The starting design was an antibody Fv that sat across a loop and the neighbouring strands of its target, a DUF1508 domain-containing protein from Comamonadaceae.

Target sequence: MTQPIELLVVEPAPGSFVWRLLLTDDQGGNARVLRMAPDPADSYEEALASGQAALHSEIRRHAAPAS

Starting design: VH: EVQLQESGPSLVKPSQTLSLTCSVTGDSVSNRRVNWIRKFPGNKLEYMGYINSGGDTYYNPSLESRISITRDTSKNQYYLQLNSVTTEDTATYFCARYDYDDGMQYWGQGTTLTVSS VL: QAVVTQESALTTSPGETVTLTCRSSTGAITDDHLVNWVQEKPDHLFTGLIGGTSYRAPGVPARFSGSLIGDKAALTITGAQTEDEAIYFCALFVDGVHVFGGGTKLTVL

The two are predicted to dock like this:
């Protein structure tokens, strides 16, 4: 595990909630969008739950593979 | 696995009301938006609107005076009503949604409506 | 209301890299637009390829990738296949709803 992944939920339009997974660099600086919801959720809680599932999936994918 | 299937008449006369049903099967789907989209002859897509888990709707302004989207959550069915149709409403109608549980975007296979005298 | 513009047609060959673009009349496309790319094959077969700018849907071949390039969104097919011949639509989330582009007919010869 080399970089933290942060989950953020935003509301870009009223009643439309979108999760984002942000990848920060090793120095705690610039965040980049690693992944985001393709379609909005209807509540903060629904977006958060979906984003947590996506976060779990991305943590598994970022486990150190043999290289 | 979520599946969507549209159903309704294949032919409607001008000035009548179109009524279509989207049936959703698979995992629980009541907590997700269901979108209605139509494809015109000539390959243009138009987003018609959605209904969300709370029953709130959004309609494309071009359709707002004629469209109604409703649902029956006990049947996992979603309904599209389009009033006062004209030949310009001839299209293939789709329902679609994103399922957060498996990360898949699902489209029905579509149902083709012809509006003709 | 936003107008979403795509190339009407593009031609490529098997093995080549081709990039389809998507432009908004309202300005630069950003991650907030939740760019979606969908593929239509004959008999109204719609498949979601890319959502949220770059996320490839499960089961979509790795040769499909999504990105933002300048003010536009892009779908890149690296090593095109004959079965990639299809119509490709982008959709942008604007003011609470999705707005579709006019679609790009990709021919693979």
């Amino acid at each position: 595990m080399t970089q933290p992944i942060e989950l953020l939920v935003v509301e870009p339009a009223p009643g439309s909630f979108v999760w984002r997974l942000l990848l920060t660099d090793d120095q705690g600086g610039n965040a980049r969008v690693l992944r985001m919801a393709p379609d909005p959720a209807d509540s903060y809680e629904e977006a958060l739950a979906s984003g947590q599932a996506a976060l779990h999936s991305e943590i598994r994918r970022h486990a150190a593979p043999a290289s | 696995e979520v599946q969507l299937q549209e159903s309704g008449p294949s032919l409607v006369k001008p000035s009548q009301t179109l009524s279509l049903t989207c049936s959703v099967t698979g995992d629980s789907v009541s907590n997700r938006r269901v979108n209605w989209i139509r494809k015109f002859p000539g390959n243009k897509l138009e987003y018609m609107g959605y209904i969300n888990s709370g029953g709130d709707t959004y309609y494309n302004p071009s359709l707002e005076s004629r469209i109604s989207i409703t649902r029956d959550t006990s049947k996992n069915q979603y309904y599209l009503q389009l009033n006062s149709v004209t030949t310009e409403d001839t299209a293939t109608y789709f329902c679609a949604r994103y399922d957060y549980d498996d990360g898949m975007q699902y489209w029905g296979q579509g149902t083709t409506l012809t509006v003709s005298s | 209301q936003a107008v979403v513009t795509q190339e009407s047609a593009l031609t490529t060959s098997p093995g080549e890299t081709v990039t389809l673009t998507c432009r908004s009349s309202t300005g630069a496309i950003t991650d907030d637009h939740l760019v979606n790319w969908v593929q239509e094959k004959p008999d109204h077969l719609f498949t979601g390829l890319i959502g949220g700018t770059s996320y490839r849907a499960p089961g979509v071949p790795a040769r499909f990738s999504g990105s933002l390039i300048g003010d536009k969104a892009a779908l890149t097919i690296t090593g095109a296949q004959t079965e990639d011949e299809a119509i490709y639509f982008c959709a942008l989330f604007v003011d609470g709803v999705h707005v579709f582009g006019g679609g790009t007919k990709l021919t693979v010869l």

Heavy- and light-chain residues are marked H: and L:, unprefixed residues belong to the target, and numbering is sequential along each chain shown. All structures and binding changes described here were computed, and none was measured.

Both chains met the target loop that runs from Ala37 to Asp42. H:Arg33 formed a salt bridge with Asp42, H:Tyr98 lay against Pro38 and Asp39, and H:Tyr100 hydrogen-bonded to the loop's backbone. L:Asn36 and L:His98 added hydrogen bonds, while L:Leu34 and L:Phe93 rested against Pro40. Over the strands, L:Asp32 paired with Arg20 and L:Tyr55 met Arg35.

## Design 1: heavy positions 33 and 53

H:R33E with H:S53G was predicted to be very harmful. In CDR-H1, H:Arg33 had paired with Asp42 and hydrogen-bonded to Ser16 and the Gly15 backbone, whereas H:Ser53 in CDR-H2 had only grazed Asp42 and Glu46. The variant could not be placed reliably on the target. Repulsion between the new glutamate and Asp42 was a plausible cause, although the edits were not separated.

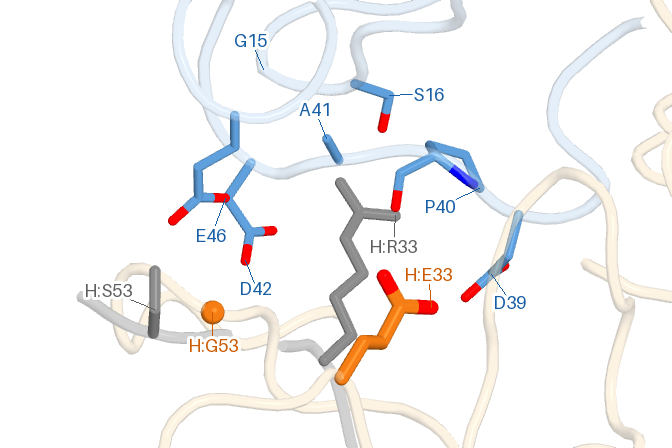
H:R33E and H:S53G overlaid on the parent pose near Ser16, Asp42 and Glu46, with old side chains gray, new ones orange and target residues blue. Here and below, any dashes link polar atoms that lie close in one sampled model; the description keeps to bonds found in a majority of the models.

## Design 2: light positions 34 and 36

The CDR-L1 pair L:L34R and L:N36V underperformed badly in silico. L:Leu34 had made nonpolar contact with Val18 and Pro40, and L:Asn36 had hydrogen-bonded to the Pro38 backbone. No dependable complex emerged, perhaps because a charge entered a greasy patch just as a hydrogen-bonding amide was removed.

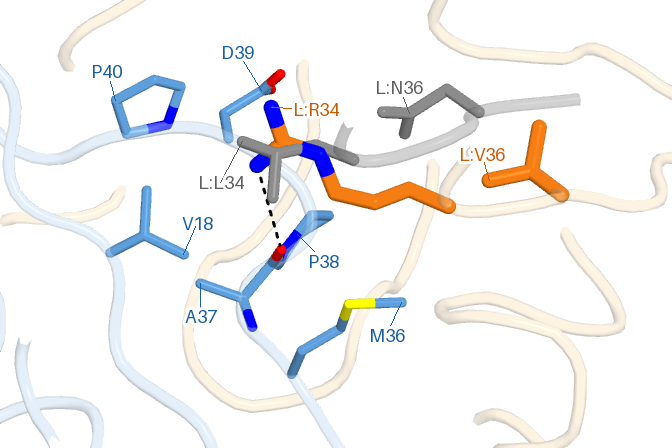
L:L34R and L:N36V beside Val18, Pro38 and Pro40.

## Design 3: heavy positions 32 and 33

Combining H:R32M with H:R33Y was predicted to do great harm. H:Arg32 had only brushed Asp42, while H:Arg33 had formed the salt bridge to it. The new binding geometry was uncertain, but neither methionine nor tyrosine could offer that carboxylate a positive charge.

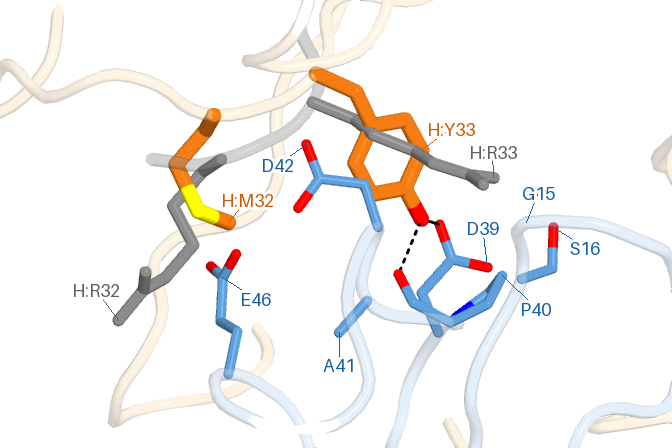
H:R33Y and H:R32M near Ser16, Asp42 and Glu46.

## Design 4: heavy positions 31 and 103

With H:N31Q and H:G103H, the design outperformed the start in silico and became the parent sequence. H:Gln31 skimmed Glu46, as the asparagine had. In CDR-H3, H:His103 reached lightly toward Arg35 where glycine had made no lasting contact, and H:Tyr100 gained contact with Glu46. These small changes did not clearly explain the gain.

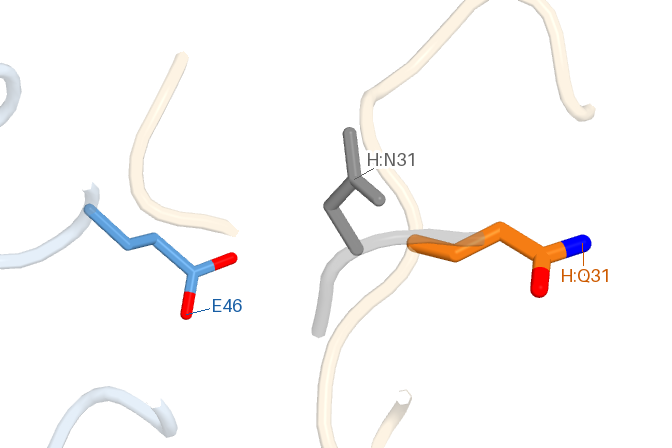
H:N31Q beside Glu46.

## Design 5: heavy position 31

The reversal H:Q31N was predicted to be harmless, leaving the design about level with the parent sequence, which was kept. The faint contact with Glu46 disappeared at no evident cost. Since H:His103 was now the only difference from the start, it was the likelier source of the preceding gain.

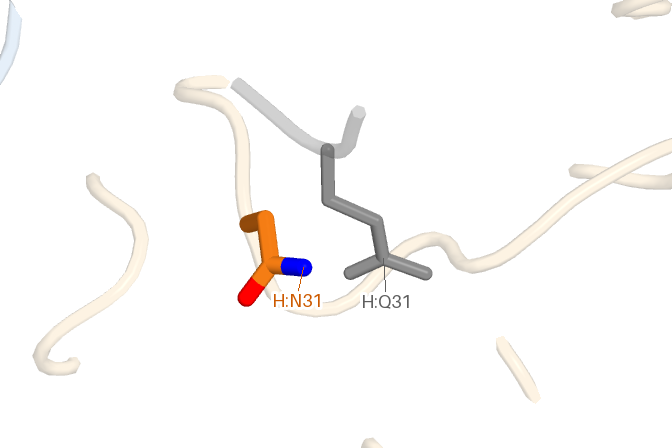
H:Q31N, with no target residue near enough to be drawn.

## Design 6: light positions 32 and 93

A large predicted loss followed L:D32G and L:F93R. L:Asp32 had formed a salt bridge with Arg20, and L:Phe93 in CDR-L3 had rested against Pro40. The variant had no trustworthy placement. Aromatic rings make good partners for proline, so arginine may have fitted poorly, but the missing charge pair or glycine's flexibility could also have contributed.

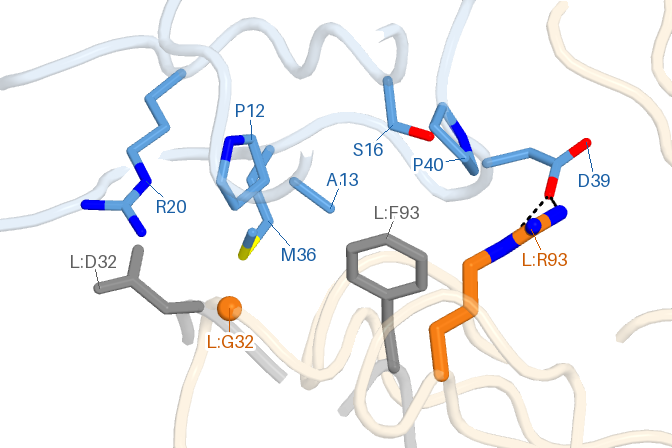
L:F93R and L:D32G with Pro12, Arg20 and Pro40.

## Design 7: heavy 33 and light 31

H:R33S together with L:D31I fell far below the parent sequence in silico. H:Arg33 had linked Gly15, Ser16 and Asp42, and L:Asp31 had lain against Val33 and Met36; the new contacts could not be established. Serine, short and neutral, seemed unable to replace arginine. Suspicion of edits at H:Arg33 grew, although each had come with a second change.

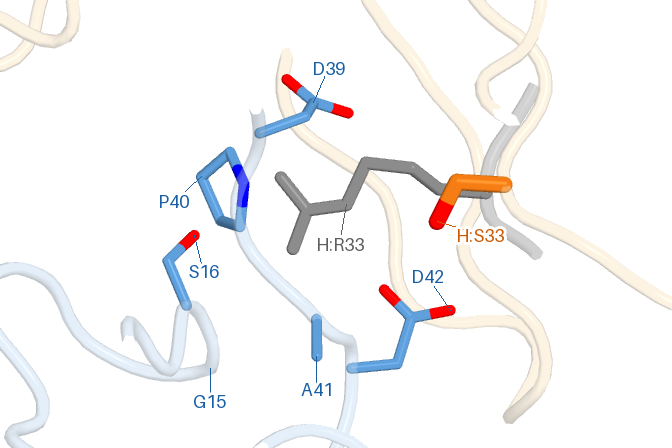
H:R33S overlaid on the parent pose near Gly15, Ser16 and Asp42.

## Design 8: light position 34

On its own, L:L34V was predicted to be harmless but no better, and it was not carried forward. Leucine had touched Val18, Met36, Asp39 and Pro40; valine kept Val18 and Met36 and met Pro38. Elsewhere, H:Asn52 gained a hydrogen bond to Asp42 and L:Asn36 settled against Pro38, while H:Tyr100 lost Glu46 and L:Asp31 lost Met36. The patch apparently accepted a smaller aliphatic group, with gains and losses roughly cancelling.

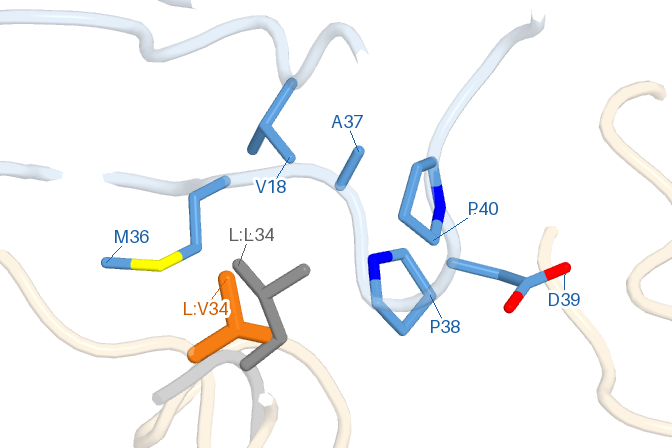
L:L34V among Val18, Met36, Pro38 and Pro40.

## Design 9: light positions 52 and 55

The CDR-L2 edits L:G52E and L:Y55P were predicted to be strongly harmful. L:Gly52 had sat just within reach of Met36, Ala37 and Pro38, and L:Tyr55 had leaned on Arg35. Neither replacement held a steady contact. H:Arg33 gained Pro40, but H:Tyr100 lost its Glu46 contact and its hydrogen bond to the Pro40 backbone, and L:Leu34 lost Met36. The disturbance thus seemed to spread beyond the edited loop.

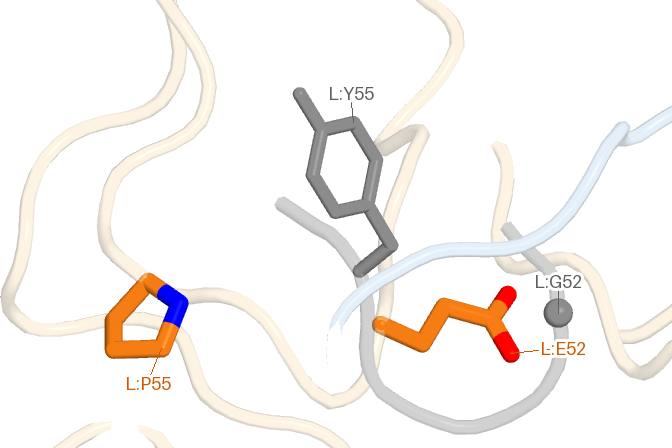
L:G52E and L:Y55P, with the old binder overlaid on the new pose and no target residue close enough to draw.

## Design 10: CDR-H2, CDR-L2 and CDR-L3

A design carrying H:Y50K, H:N52Q, L:Y55R and L:D95Q underperformed severely in silico. H:Asn52 had rested against Asp42 and L:Tyr55 against Arg35, while H:Tyr50 and L:Asp95 had skirted the loop from Ala13 to Ser16. An arginine facing Arg35 may have been repelled, but with four edits and no reliable complex, the cause stayed open.

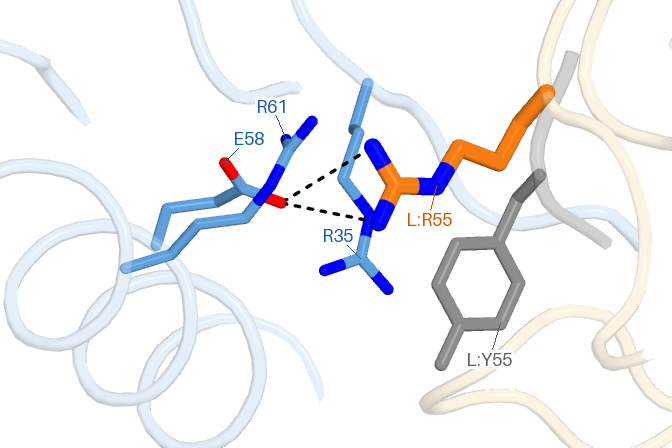
L:Y55R with Arg35, Glu58 and Arg61.

## Design 11: CDR-H3, CDR-L2 and CDR-L3

Together, H:Y98Q, H:Y100F, L:Y55S and L:H98M were predicted to be harmful. Lacking the tyrosine hydroxyl, H:Phe100 still touched Ala41 but made none of the former hydrogen bonds to the backbone of Asp39, Pro40 and Ala41, and no longer reached Glu46 or Ser50. L:Met98 lost histidine's hydrogen bond to Asp39, and L:Asn36 lost its bond to Pro38.

H:Gln98 exchanged contact with Pro38 for a hydrogen bond to the Pro40 backbone, and L:Ser55 exchanged Arg35 for one to the Met36 backbone. These and other new contacts around Pro38 and Asp39 apparently did not repay the losses.

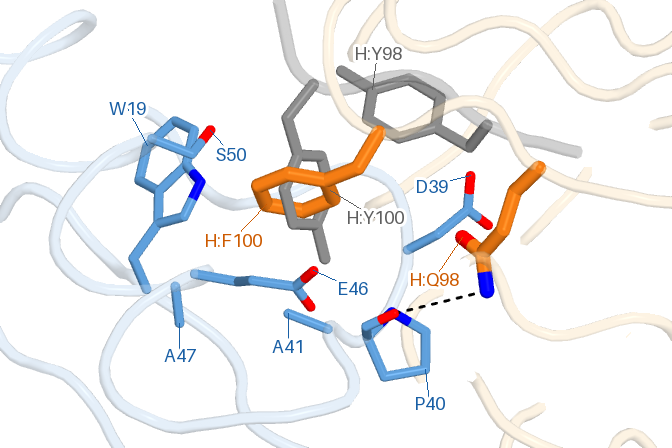
H:Y100F and H:Y98Q near Asp39, Pro40, Ala41 and Ser50.

## Design 12: light position 34

L:L34Y underperformed the parent sequence in silico. Tyrosine kept Val18 and Met36, reached Pro12 and hydrogen-bonded to Arg20, but gave up leucine's contacts with Asp39 and Pro40. Valine had surrendered those same contacts without penalty, so the ring's bulk or polarity was the more likely problem.

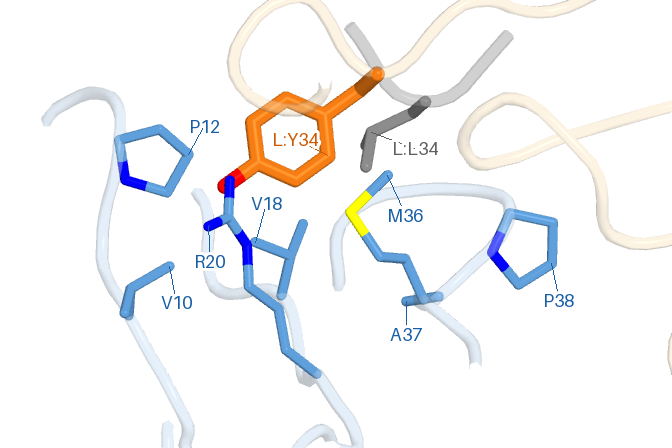
L:L34Y among Pro12, Val18, Arg20 and Met36.

## Design 13: heavy position 32

The single edit H:R32Q was predicted to be harmful. In the parent sequence, H:Arg32 formed a salt bridge with Glu46 on the target's helix, whereas glutamine found no lasting partner. H:Tyr100 also lost its Glu46 contact and its hydrogen bond to Pro40, although H:Asn52 gained one to Asp42. This isolated change suggested that a neutral amide could not stand in for arginine beside this acidic surface.

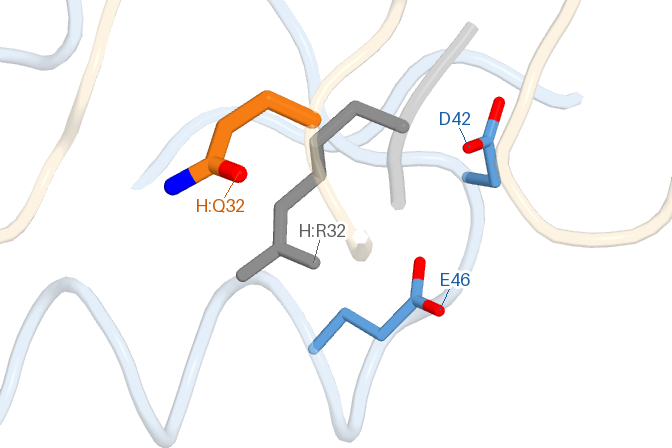
H:R32Q beside Asp42 and Glu46.

## Design 14: the heavy CDRs and CDR-L3

The set H:R32T, H:Y50H, H:Y100G and L:G96K brought a steep predicted decline. It removed both the arginine that paired with Glu46 and the tyrosine that hydrogen-bonded to the backbone from Asp39 to Ala41. H:Tyr50 and L:Gly96 had made only marginal contacts, so the other two losses looked more serious, but the new arrangement was too uncertain to confirm this.

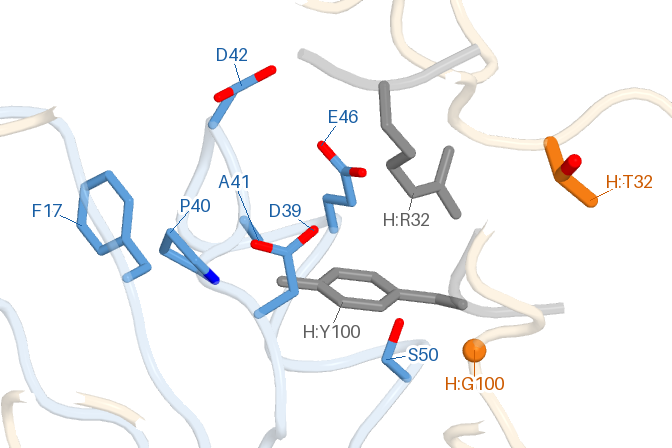
H:Y100G and H:R32T with Asp39, Pro40, Ala41 and Glu46.

## Design 15: light position 52

L:G52W alone was predicted to be very harmful. Glycine had lain close to Met36, Ala37 and Pro38, and with tryptophan no convincing complex formed. There was probably too little room for a large side chain, or the loop needed glycine's backbone freedom. Either reading also fitted the glutamate in design 9.

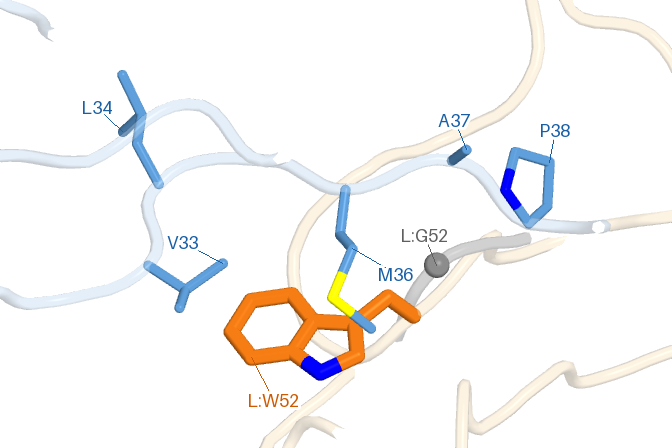
L:G52W near Met36, Ala37 and Pro38.

## Design 16: CDR-H1, CDR-L1 and CDR-L3

The combination of H:Q31N, L:D32L, L:D95G and L:H98R was predicted to be helpful, and all four edits entered the parent sequence. Where L:His98 had hydrogen-bonded to Asp39, L:Arg98 formed a salt bridge with it and also hydrogen-bonded to the Pro38 backbone, which L:Asn36 released. L:Leu32 traded the Arg20 salt bridge for glancing contacts with Val10, Val18, Arg20 and Met36. H:Asn31 and L:Gly95 stayed peripheral, near Glu46 and Ala13 respectively.

Arginine's ability to serve a carboxylate and a carbonyl at once offered an attractive explanation, but no design tested that edit alone.

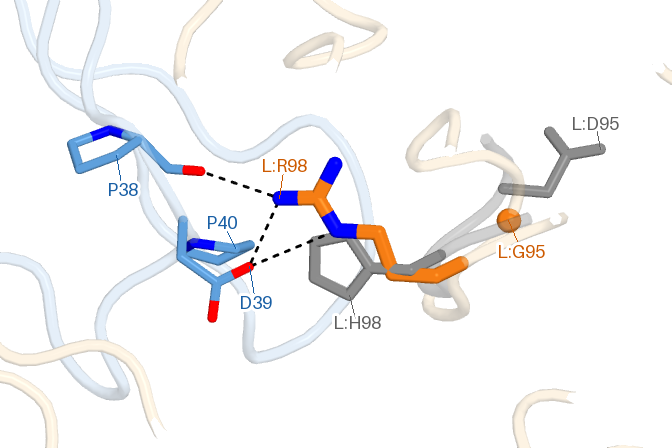
L:H98R and L:D95G with Pro38, Asp39 and Pro40.

## Design 17: heavy position 50

H:Y50L outperformed the parent sequence in silico and was carried forward. The CDR-H2 tyrosine had only grazed Ser16, and leucine made no steady target contact. Elsewhere, the salt bridge between H:Arg32 and Glu46 reappeared, while L:Phe93 lost contact with Pro12. Direct contacts did not explain the gain; the smaller side chain may have let neighbouring loops settle differently.

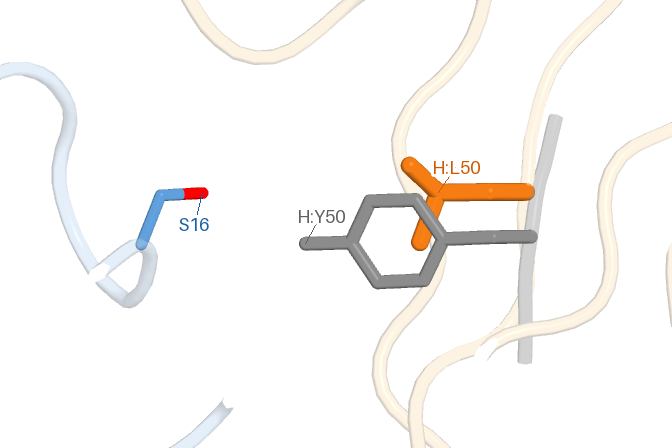
H:Y50L near Ser16.

## Design 18: heavy 33 and light 32

Pairing H:R33H with L:L32Y was predicted to be highly harmful, and neither edit was kept. H:Arg33 had engaged Ser16, Pro40 and Asp42, while L:Leu32 had lightly touched Val10, Arg20 and Met36. The variant's position on the target was unresolved. Histidine, shorter and mostly neutral, probably could not maintain the salt bridge, though the added tyrosine might also have interfered.

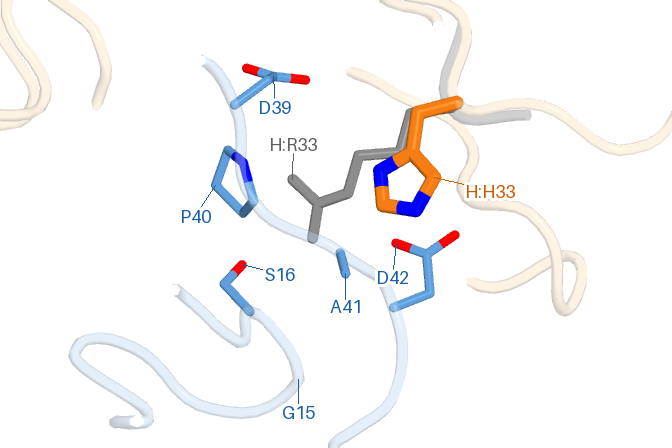
H:R33H overlaid on the parent pose near Ser16, Pro40 and Asp42.

## What the predictions favored

Design 17 was the best overall and far outperformed the start in silico. It carried H:Y50L, H:G103H, L:D32L, L:D95G and L:H98R.

Final design: VH: EVQLQESGPSLVKPSQTLSLTCSVTGDSVSNRRVNWIRKFPGNKLEYMGLINSGGDTYYNPSLESRISITRDTSKNQYYLQLNSVTTEDTATYFCARYDYDDHMQYWGQGTTLTVSS VL: QAVVTQESALTTSPGETVTLTCRSSTGAITDLHLVNWVQEKPDHLFTGLIGGTSYRAPGVPARFSGSLIGDKAALTITGAQTEDEAIYFCALFVGGVRVFGGGTKLTVL

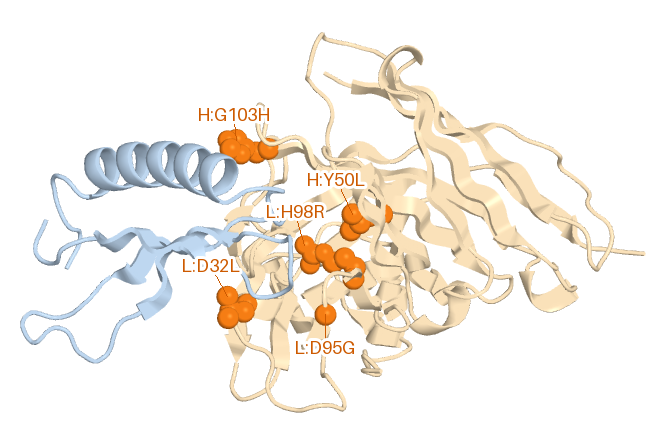
The final complex, with the target pale blue, the binder pale orange and side chains that differ from the start shown as orange spheres.

The predictions favored arginines facing the target's acidic residues: H:Arg32 at Glu46, H:Arg33 at Asp42 and L:Arg98 at Asp39. Only H:Arg32 was tested alone, but every design that replaced H:Arg33 fared far worse. H:Ser53 and H:Tyr58 added hydrogen bonds to Asp42 and the Pro14 backbone, and L:Asp31 took over the pairing with Arg20.

Around these charges, the favored interface set aromatic rings against the target: H:Tyr98 at Pro38, H:Tyr100 and L:Phe93 at Pro40, and L:Tyr55 at Arg35. These were changed only in combinations, so their separate worth remained uncertain. The predictions also preferred a modest aliphatic side chain, leucine or valine, at L:34 beside Val18 and Met36, along with glycine at L:52, leucine over tyrosine at H:50 and probably histidine at H:103.

They argued against removing or reversing the positive charges of CDR-H1, adding bulk at L:52, and placing a large polar or charged group at L:34. New hydrogen bonds were not enough by themselves to improve predicted binding, which appeared to depend on each side chain also suiting its site in size and charge.